The target is a DUF192 domain-containing protein from Sedimenticola.

Target sequence: MLALLLVNLLAGCREVDRITVQVNGVDAQVEVAATPDSRQLGLMYRQQLGDDEGLLMIFAEPKEVSLWMLNTPLPLDVGFFDQQGVLRSVLPMQPDGGERLYHSPPGTLYALEMKQGWFERNALQPGASLRLPYAITGE

Starting binder: VIFQDEEDVDGLLRIFKNNDKEVEKIIKRIKKRIKNADRDGLPEATKKLLEKILKMLEKKFAERKAEKAAQ

This is the structural model for those sequences.
Amino acid sequence: MLALLLVNLLAGCREVDRITVQVNGVDAQVEVAATPDSRQLGLMYRQQLGDDEGLLMIFAEPKEVSLWMLNTPLPLDVGFFDQQGVLRSVLPMQPDGGERLYHSPPGTLYALEMKQGWFERNALQPGASLRLPYAITGE
Amino acid sequence: VIFQDEEDVDGLLRIFKNNDKEVEKIIKRIKKRIKNADRDGLPEATKKLLEKILKMLEKKFAERKAEKAAQ
């Protein structure tokens, strides 16, 4: 017990909770961004991700959104899913300091940000289906 | 970073609640992109989105700064 407390105090490590979601049966370990603040923070300042780790944004209602890579040094791909959990678009996003905007299709309820290459490596194309382990509603 | 409505601007300002300098940098970047929109071939819908976001951000940031000055 004491050794575990000392490690946590000395390291100053931030613990990140993840769930496992699937896209056409391919696992991803994701942080969930279901609130306005968590969606805005996104993966800002994140220097590292595991190859199958990412972030799942969940919106309160289907909408059209615009993303940029402000303060986001990791190259990412984003998959936009509709209300039925169907992948409609995948965009590569570059750490350009926020120069480019990346636009979702209308009707987007989920945005899955993964380390760049993840969708291609797993042969995931529009039409793929997102599965959550339990119901999560965006706020 | 998501920019579609007022809630997104509120979230951004909360993330940077103790960092006015970063908010100022964001405002400057948005202004520059709007200024260079025609040169860079920015779609009209994207330019209008940036103008909408800039107005909300500047208003709320000014209100925040006024509240801090009154404390």
């Amino acid at each position: 017990m004491l050794a575990l407390l000392l490690v946590n105090l000395l390291a100053g490590c931030r613990e990140v909770d993840r769930i496992t979601v699937q896209v056409n049966g391919v696992d991803a370990q994701v942080e969930v961004a279901a609130t306005p603040d968590s969606r805005q923070l996104g993966l800002m300042y994140r220097q590292q991700l595991g190859d199958d780790e990412g972030l799942l944004m969940i919106f309160a209602e289907p909408k059209e959104v615009s993303l940029w890579m402000l303060n986001t040094p990791l190259p990412l791909d984003v998959g936009f899913f509709d209300q039925q959990g169907v992948l409609r678009s995948v965009l590569p996003m570059q750490p350009d300091g926020g120069e480019r905007l990346y636009h979702s299709p209308p009707g987007t309820l989920y945005a899955l940000e993964m380390k760049q290459g993840w969708f291609e490596r797993n042969a995931l194309q529009p039409g793929a289906s997102l599965r959550l382990p339990y119901a999560i509603t965006g706020e | 970073v998501i920019f579609q409505d007022e809630e997104d601007v509120d979230g951004l300002l909360r993330i940077f609640k103790n960092n006015d300098k970063e908010v100022e940098k964001i405002i400057k970047r948005i202004k520059k992109r709007i200024k260079n929109a025609d040169r860079d071939g920015l779609p009209e819908a994207t330019k209008k989105l940036l103008e909408k976001i800039l107005k909300m951000l500047e208003k709320k940031f000014a209100e925040r700064k006024a509240e801090k000055a009154a404390q």

Structures and binding changes alike are computed, not measured, and reflect how a prediction model builds and rates each variant's interface.

What happens when the binder takes R33D in helix 2 and T46S in helix 3? The pair is predicted to be deleterious, so the start remains the working design. There, R33 hydrogen-bonds to the backbone of target E99, while T46 rests against target H103 and hydrogen-bonds to it. The variant cannot be placed reliably. An aspartate near the acidic E99 may be repelled, but the two swaps are not tested separately.

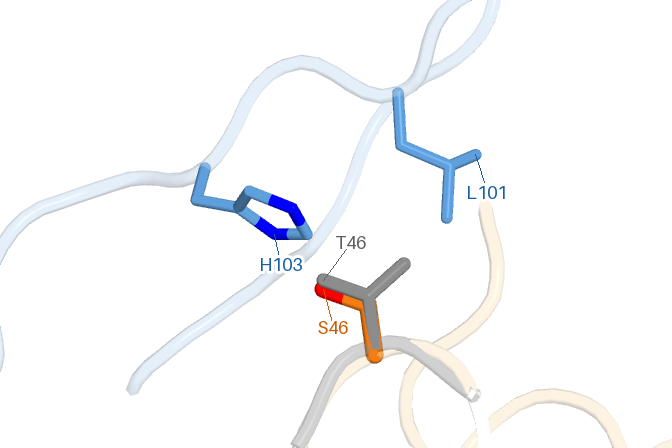
T46S beside target L101 and H103, with the variant laid onto the earlier pose, the old side chain gray, the new one orange and target residues blue. The close-ups each come from a single predicted structure, whose polar contacts are dashed; the text follows the consensus of the predictions, so the two can differ.

How do F3R and Q4F fare in the binder's N-terminal loop? This variant ranks worse and is set aside. Binder F3 lies against target W68 and pairs backbones with S66, while binder Q4 touches target K63 and hydrogen-bonds to the E64 backbone. The new arrangement is uncertain, though losing an aromatic ring at one position and a polar amide at the next could disturb both attachments.

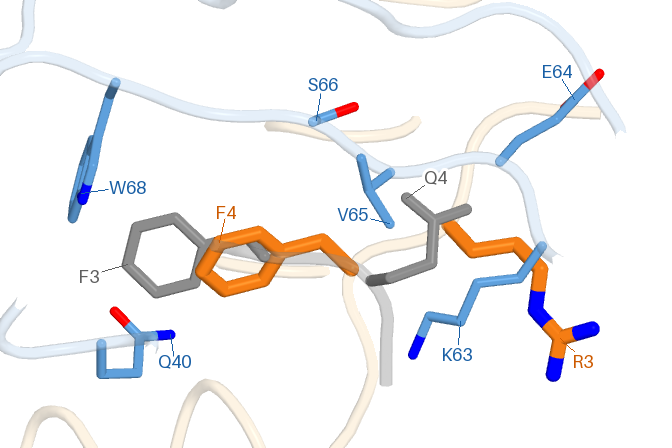
F3R and Q4F with target Q40, K63, E64, V65, S66 and W68.

What does R29F do in helix 2? It is expected to reduce affinity and is not kept. The arginine donates a hydrogen bond to the backbone of target G97. A phenylalanine side chain cannot do that, which is a plausible cause, although the variant has no trustworthy bound structure to confirm it.

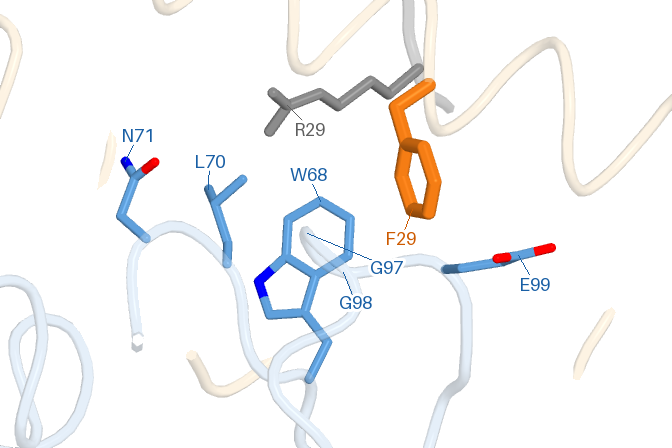
R29F near target W68, L70, N71 and G97 to E99.

What about V1F and I2Q at the tip of the loop? Together they score below the working design and are dropped. Binder V1 sits against target M44, W68 and L70, and binder I2 nestles among target R39, M57, F59, V65 and L67. The variant's position is unresolved. Extra bulk at the first site or a polar group in the mostly hydrophobic second site could be responsible.

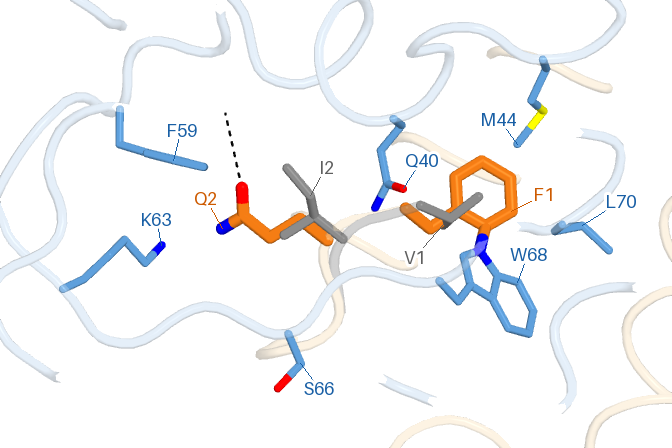
V1F and I2Q among target Q40, M44, F59, W68 and L70.

How does V1Q do alongside G11K in helix 1? The combination is predicted to diminish binding sharply, and the start stays in place. Glutamine brings a longer, polar side chain to the hydrophobic site of V1, and lysine adds length and charge where G11 only grazes target D37 and Q40. Crowding is conceivable at either spot, but no dependable structure shows it.

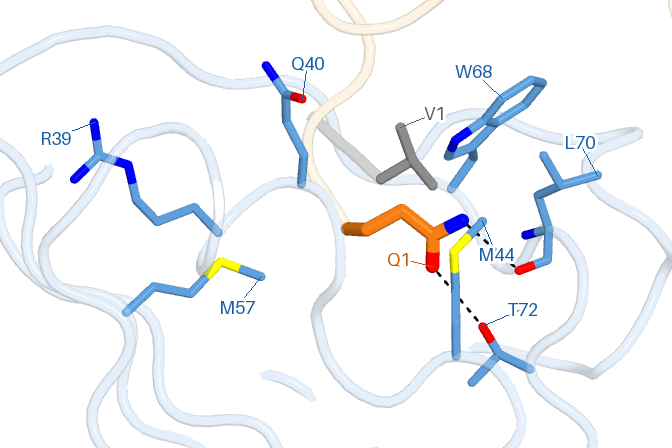
V1Q with target R39, Q40, M44, M57, W68 and L70.

And G11R alone? It ranks worse and is discarded. Arginine might seem a natural partner for the nearby target D37, yet the model cannot settle on how this variant binds. One reading is that helix 1 passes too close to the target here to fit a long side chain.

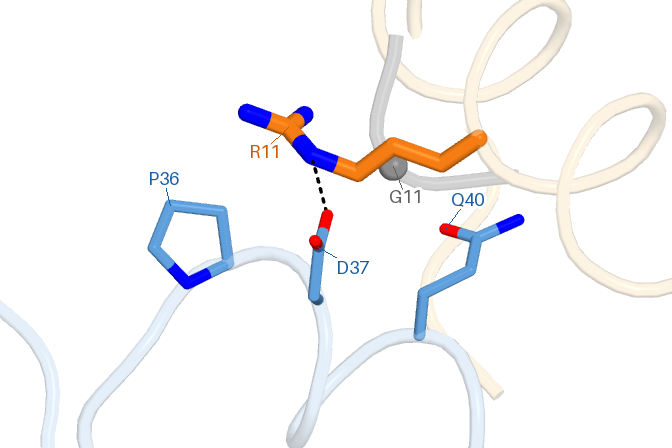
G11R facing target P36, D37 and Q40.

What follows from V1G at the N-terminus? A large boost in binding is predicted, and this variant becomes the working design. Glycine gives up valine's contacts with target M44, W68 and L70 but keeps the backbone hydrogen bond to W68. The loop also adjusts: binder F3 reaches target L101, binder I2 leaves target V65, and binder Q4 trades target K63 and E64 for V65 and the S66 backbone. Removing the side chain may let the loop lie more comfortably along the target's strand.

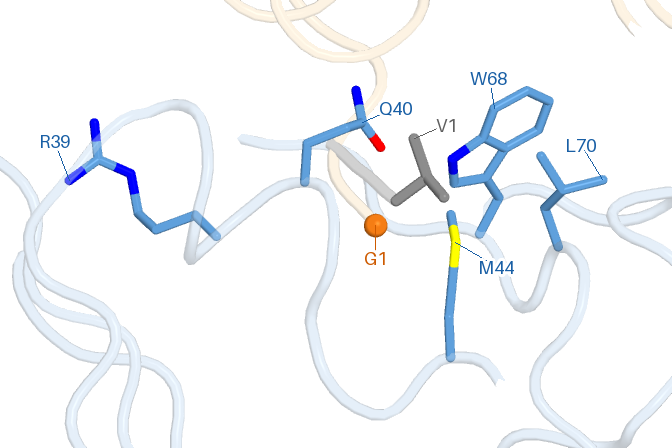
V1G beside target R39, Q40, M44, W68 and L70.

What comes of R29K in helix 2 with L50F in helix 3? The variant scores far above the working design, and both swaps are carried forward. Lysine preserves the hydrogen bond to the target's G97 backbone, and phenylalanine takes over leucine's contact with target L101. Binder T46 and L49 also meet L101, and binder E22 hydrogen-bonds to target N71, while binder F16 and T46 stop leaning on target L70 and H103, respectively. Fuller burial of L101 may help, though neither swap can be credited alone.

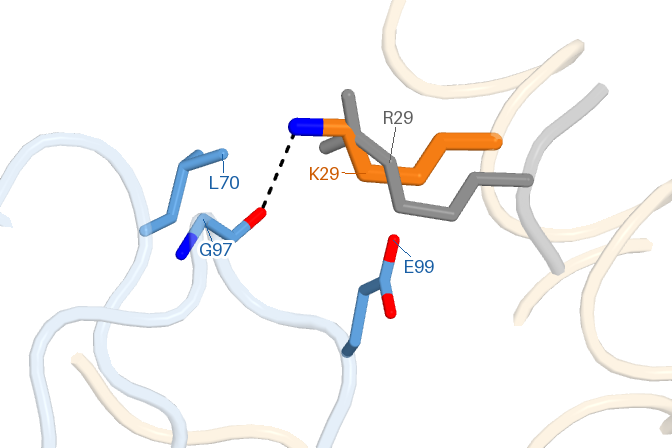
R29K near target L70, G97 and E99.

How does helix 3 respond to T46D? The swap is predicted to be beneficial and joins the working design. Like threonine, aspartate touches target L101 and hydrogen-bonds to H103. The unchanged partners do not explain the gain, but a carboxylate may accept a stronger hydrogen bond from histidine than a hydroxyl does.

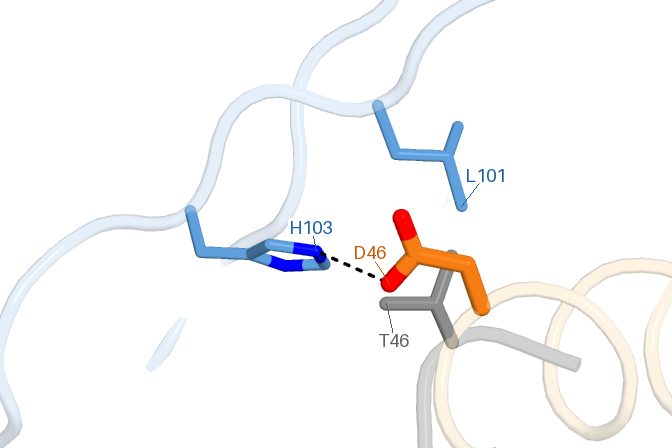
T46D beside target L101 and H103.

What if helix 1 takes both G11A and I15V? The predicted effect is neutral, so the working design stands. Alanine settles against target P36 and Q40, where glycine made little contact, and valine retains isoleucine's contacts with target Q40 and L41. Both swaps may be minor, or their effects may cancel.

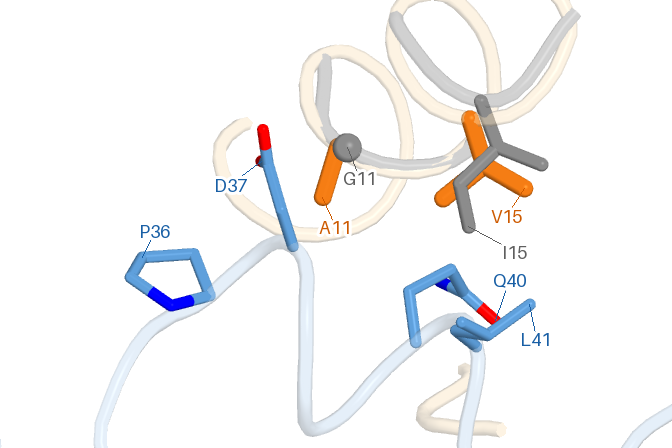
G11A and I15V facing target P36, D37, Q40 and L41.

What does I2S do to the loop? It scores about level with the working design and is not adopted. Serine loses isoleucine's hydrophobic contacts with target M57, F59 and L67, but stays against R39 and adds a backbone hydrogen bond to it. Elsewhere, binder Q4 leaves target V65, and binder E22 loses its bond to target N71. The new backbone bond may offset these losses.

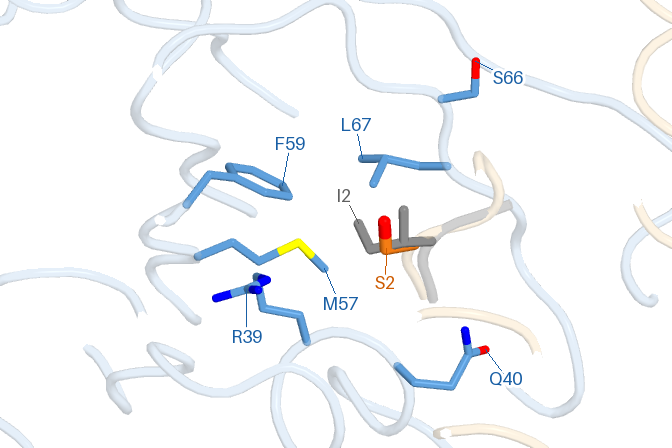
I2S among target R39, Q40, M57, F59, S66 and L67.

How does I30L fare in helix 2? Affinity is expected to stay about the same, and isoleucine is retained. It rests against target W68, which leucine only brushes, suggesting that this particular contact contributes little.

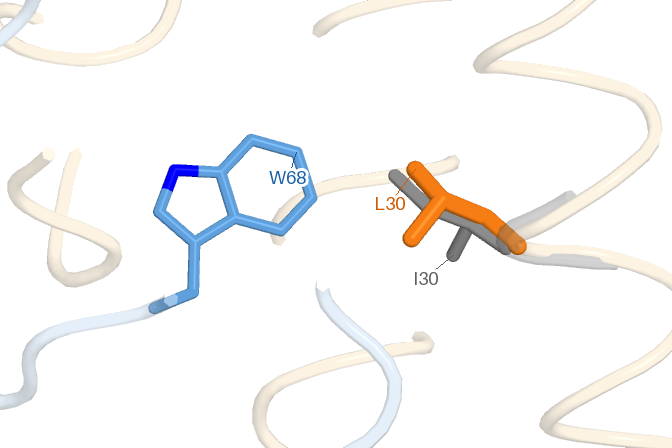
I30L next to target W68.

What happens when I2V in the loop accompanies G11A in helix 1? The pair is expected to enhance affinity, and both enter the working design. Valine keeps isoleucine's contacts with target R39, M57, F59 and L67, while alanine fits against target P36, D37 and Q40. A methyl group may fill a gap too narrow for arginine. However, G11A with I15V is predicted to be neutral, and I2V is never tried alone, so the source of the gain remains open.

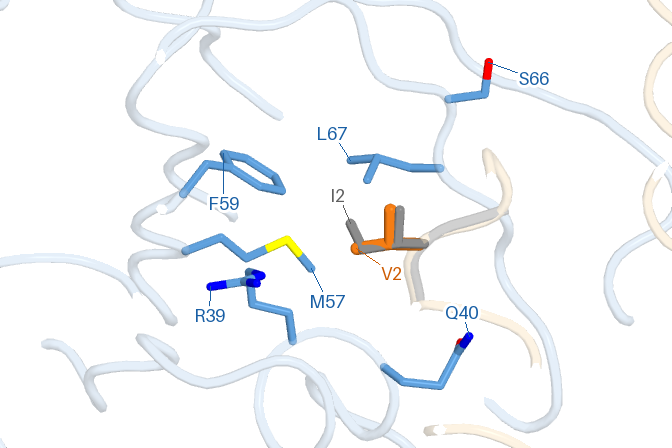
I2V among target R39, Q40, M57, F59, S66 and L67.

What about E7M, early in helix 1? This swap is predicted to be neutral and is left out. Glutamate touches target P36 and forms a salt bridge with R39, whereas methionine keeps only the P36 contact. The bridge seems dispensable, as can happen when water competes for both charges.

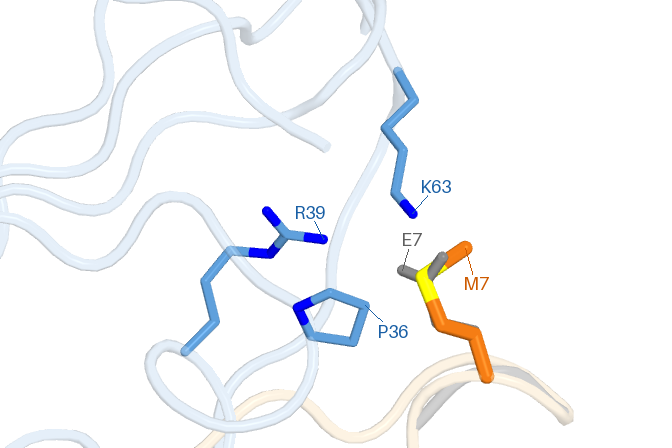
E7M near target P36, R39 and K63.

Where does F50H in helix 3 rank? It comes out roughly even, so phenylalanine stays. Histidine still lies against target L101, although binder D46 loses touch with that residue and binder I30 with target W68. A smaller, more polar ring apparently covers the leucine well enough.

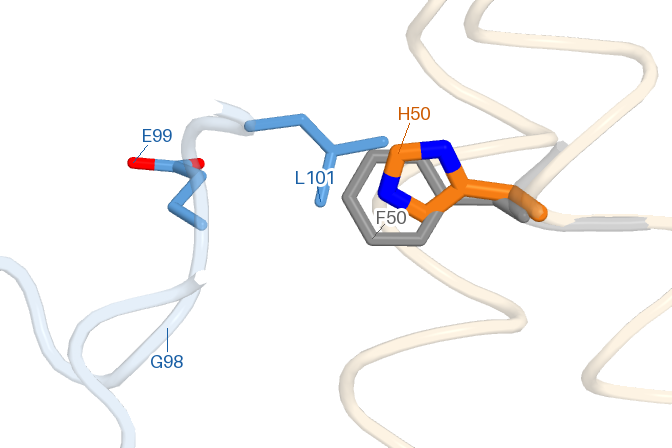
F50H beside target G98, E99 and L101.

What do D8Q in helix 1 and I26Y in helix 2 do together? They are predicted to be strongly deleterious, and neither is kept. Binder position 8 still bonds to target Q40 through its backbone. Tyrosine keeps isoleucine's contact with target L70 and adds a hydrogen bond to N71, but binder E22 loses its own bond to N71 and binder I30 leaves target W68. New contacts from binder Q4 to target E64 and from binder D46 to target H103 do not compensate. The large ring may displace helix 2, though losing the charge of D8 could also matter.

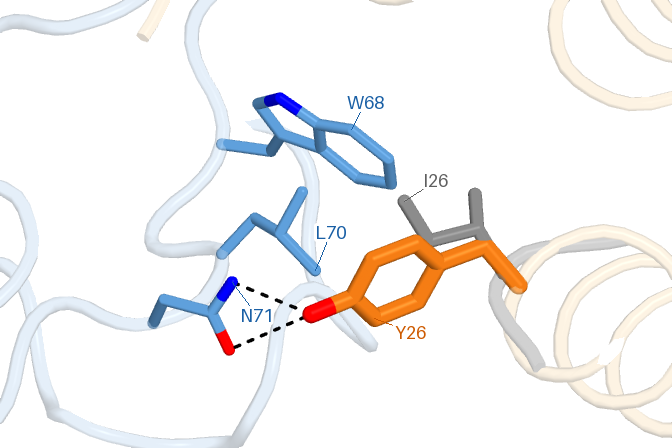
I26Y with target W68, L70 and N71.

How do G1M in the loop and F50L in helix 3 compare with the working design? The variant ranks far worse and is rejected. Methionine adds contacts with target Q40, M44, W68 and L70, and leucine still meets target L101. Along the loop, however, binder V2 shifts from target F59 to V65, binder F3 leaves target L101, and binder Q4 loses a hydrogen bond to target S66. This fits the idea that a side chain at position 1 unsettles the loop, but removing the ring at position 50 may share the blame.

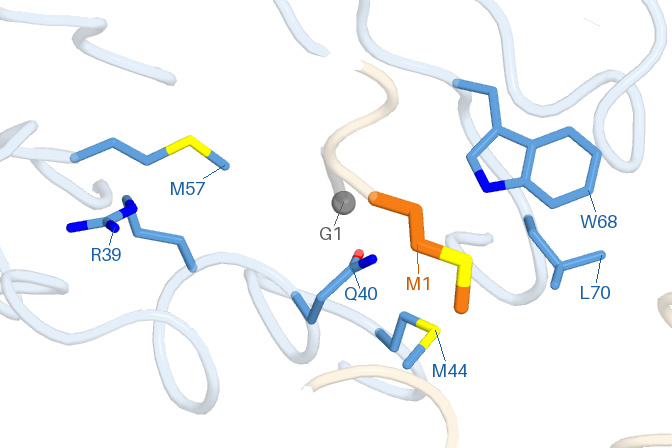
G1M among target R39, Q40, M44, M57, W68 and L70.

What results from F3G in the loop with D8F in helix 1? Affinity is expected to fall steeply, so the working design is unchanged. Glycine holds no lasting contact, giving up the backbone pairing with target S66 and the ring's contacts with target W68 and L101. The new F8 reaches target Q40 and W68, yet binder V2, Q4 and D5 lose polar links to target Q40, S66 and K63, respectively. It appears that F3 helps seat the whole loop, and that a ring supplied from helix 1 is no substitute, although D8F may carry its own cost.

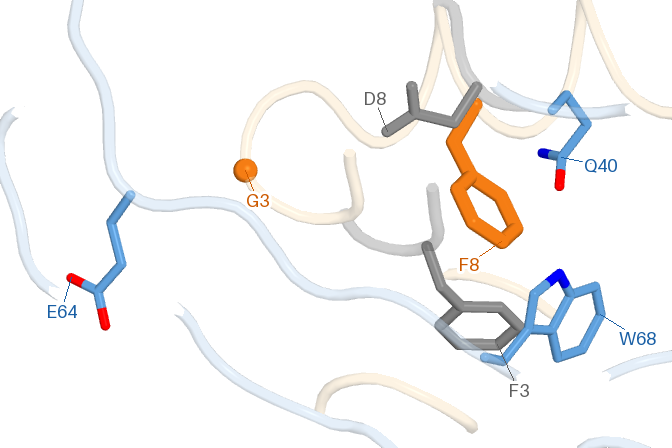
F3G and D8F near target Q40, E64 and W68, with the old binder laid onto the new pose.

What does F50Y do in helix 3? Predicted binding hardly changes, and the swap is not taken up. Tyrosine maintains the contact with target L101 and adds hydrogen bonds to the backbone of target G98, E99 and R100. Those bonds may only repay the cost of removing water from the hydroxyl group.

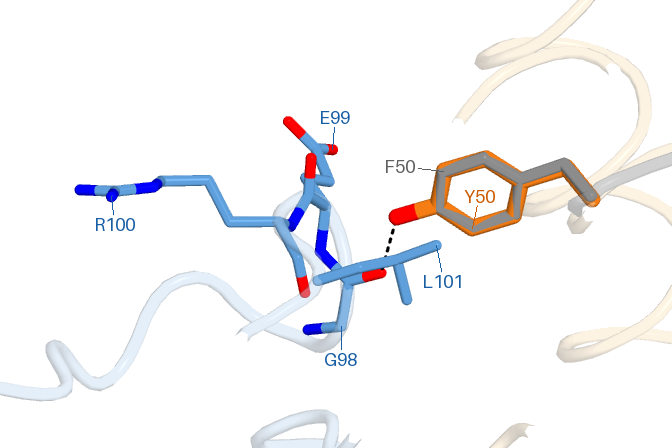
F50Y beside target G98, E99, R100 and L101.

The best design overall carries V1G, I2V, G11A, R29K, T46D and L50F. It ranks far better than the start, and its interface is predicted with confidence.

Final binder: GVFQDEEDVDALLRIFKNNDKEVEKIIKKIKKRIKNADRDGLPEADKKLFEKILKMLEKKFAERKAEKAAQ

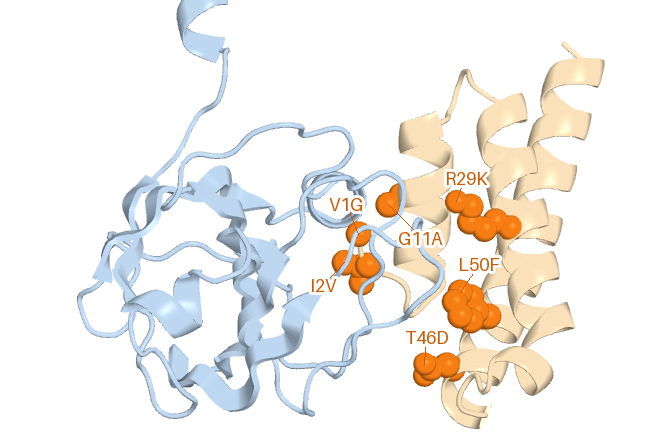
The whole final complex, with the target pale blue, the binder pale orange and side chains that differ from the start as orange spheres.

The predictions favor a binder whose N-terminal loop pairs its backbone with target S66 and W68. Glycine is preferred at binder position 1. Position 2 suits valine or isoleucine against target M57, F59 and L67, though serine is tolerated. Phenylalanine at position 3 spans target W68 and L101, and the paired swaps that remove it rank worse. Binder Q4 and D5 add polar links to target S66 and K63.

On the binder's helices, the favored pattern is a small residue at position 11 facing target P36, D37 and Q40, and a hydrogen-bond donor such as lysine at position 29 for the target's G97 backbone. Aspartate suits position 46 beside target H103. An aromatic ring at position 50 covers target L101, with phenylalanine, histidine and tyrosine ranking about alike.

The predictions argue against larger side chains at binder position 1, long basic ones at 11 and phenylalanine at 29. More tentatively, since the evidence comes from paired swaps, they favor leaving binder D8, I26 and R33 alone. Added contacts do not by themselves promise better predicted binding, especially when they come at the expense of the loop's fit along the target.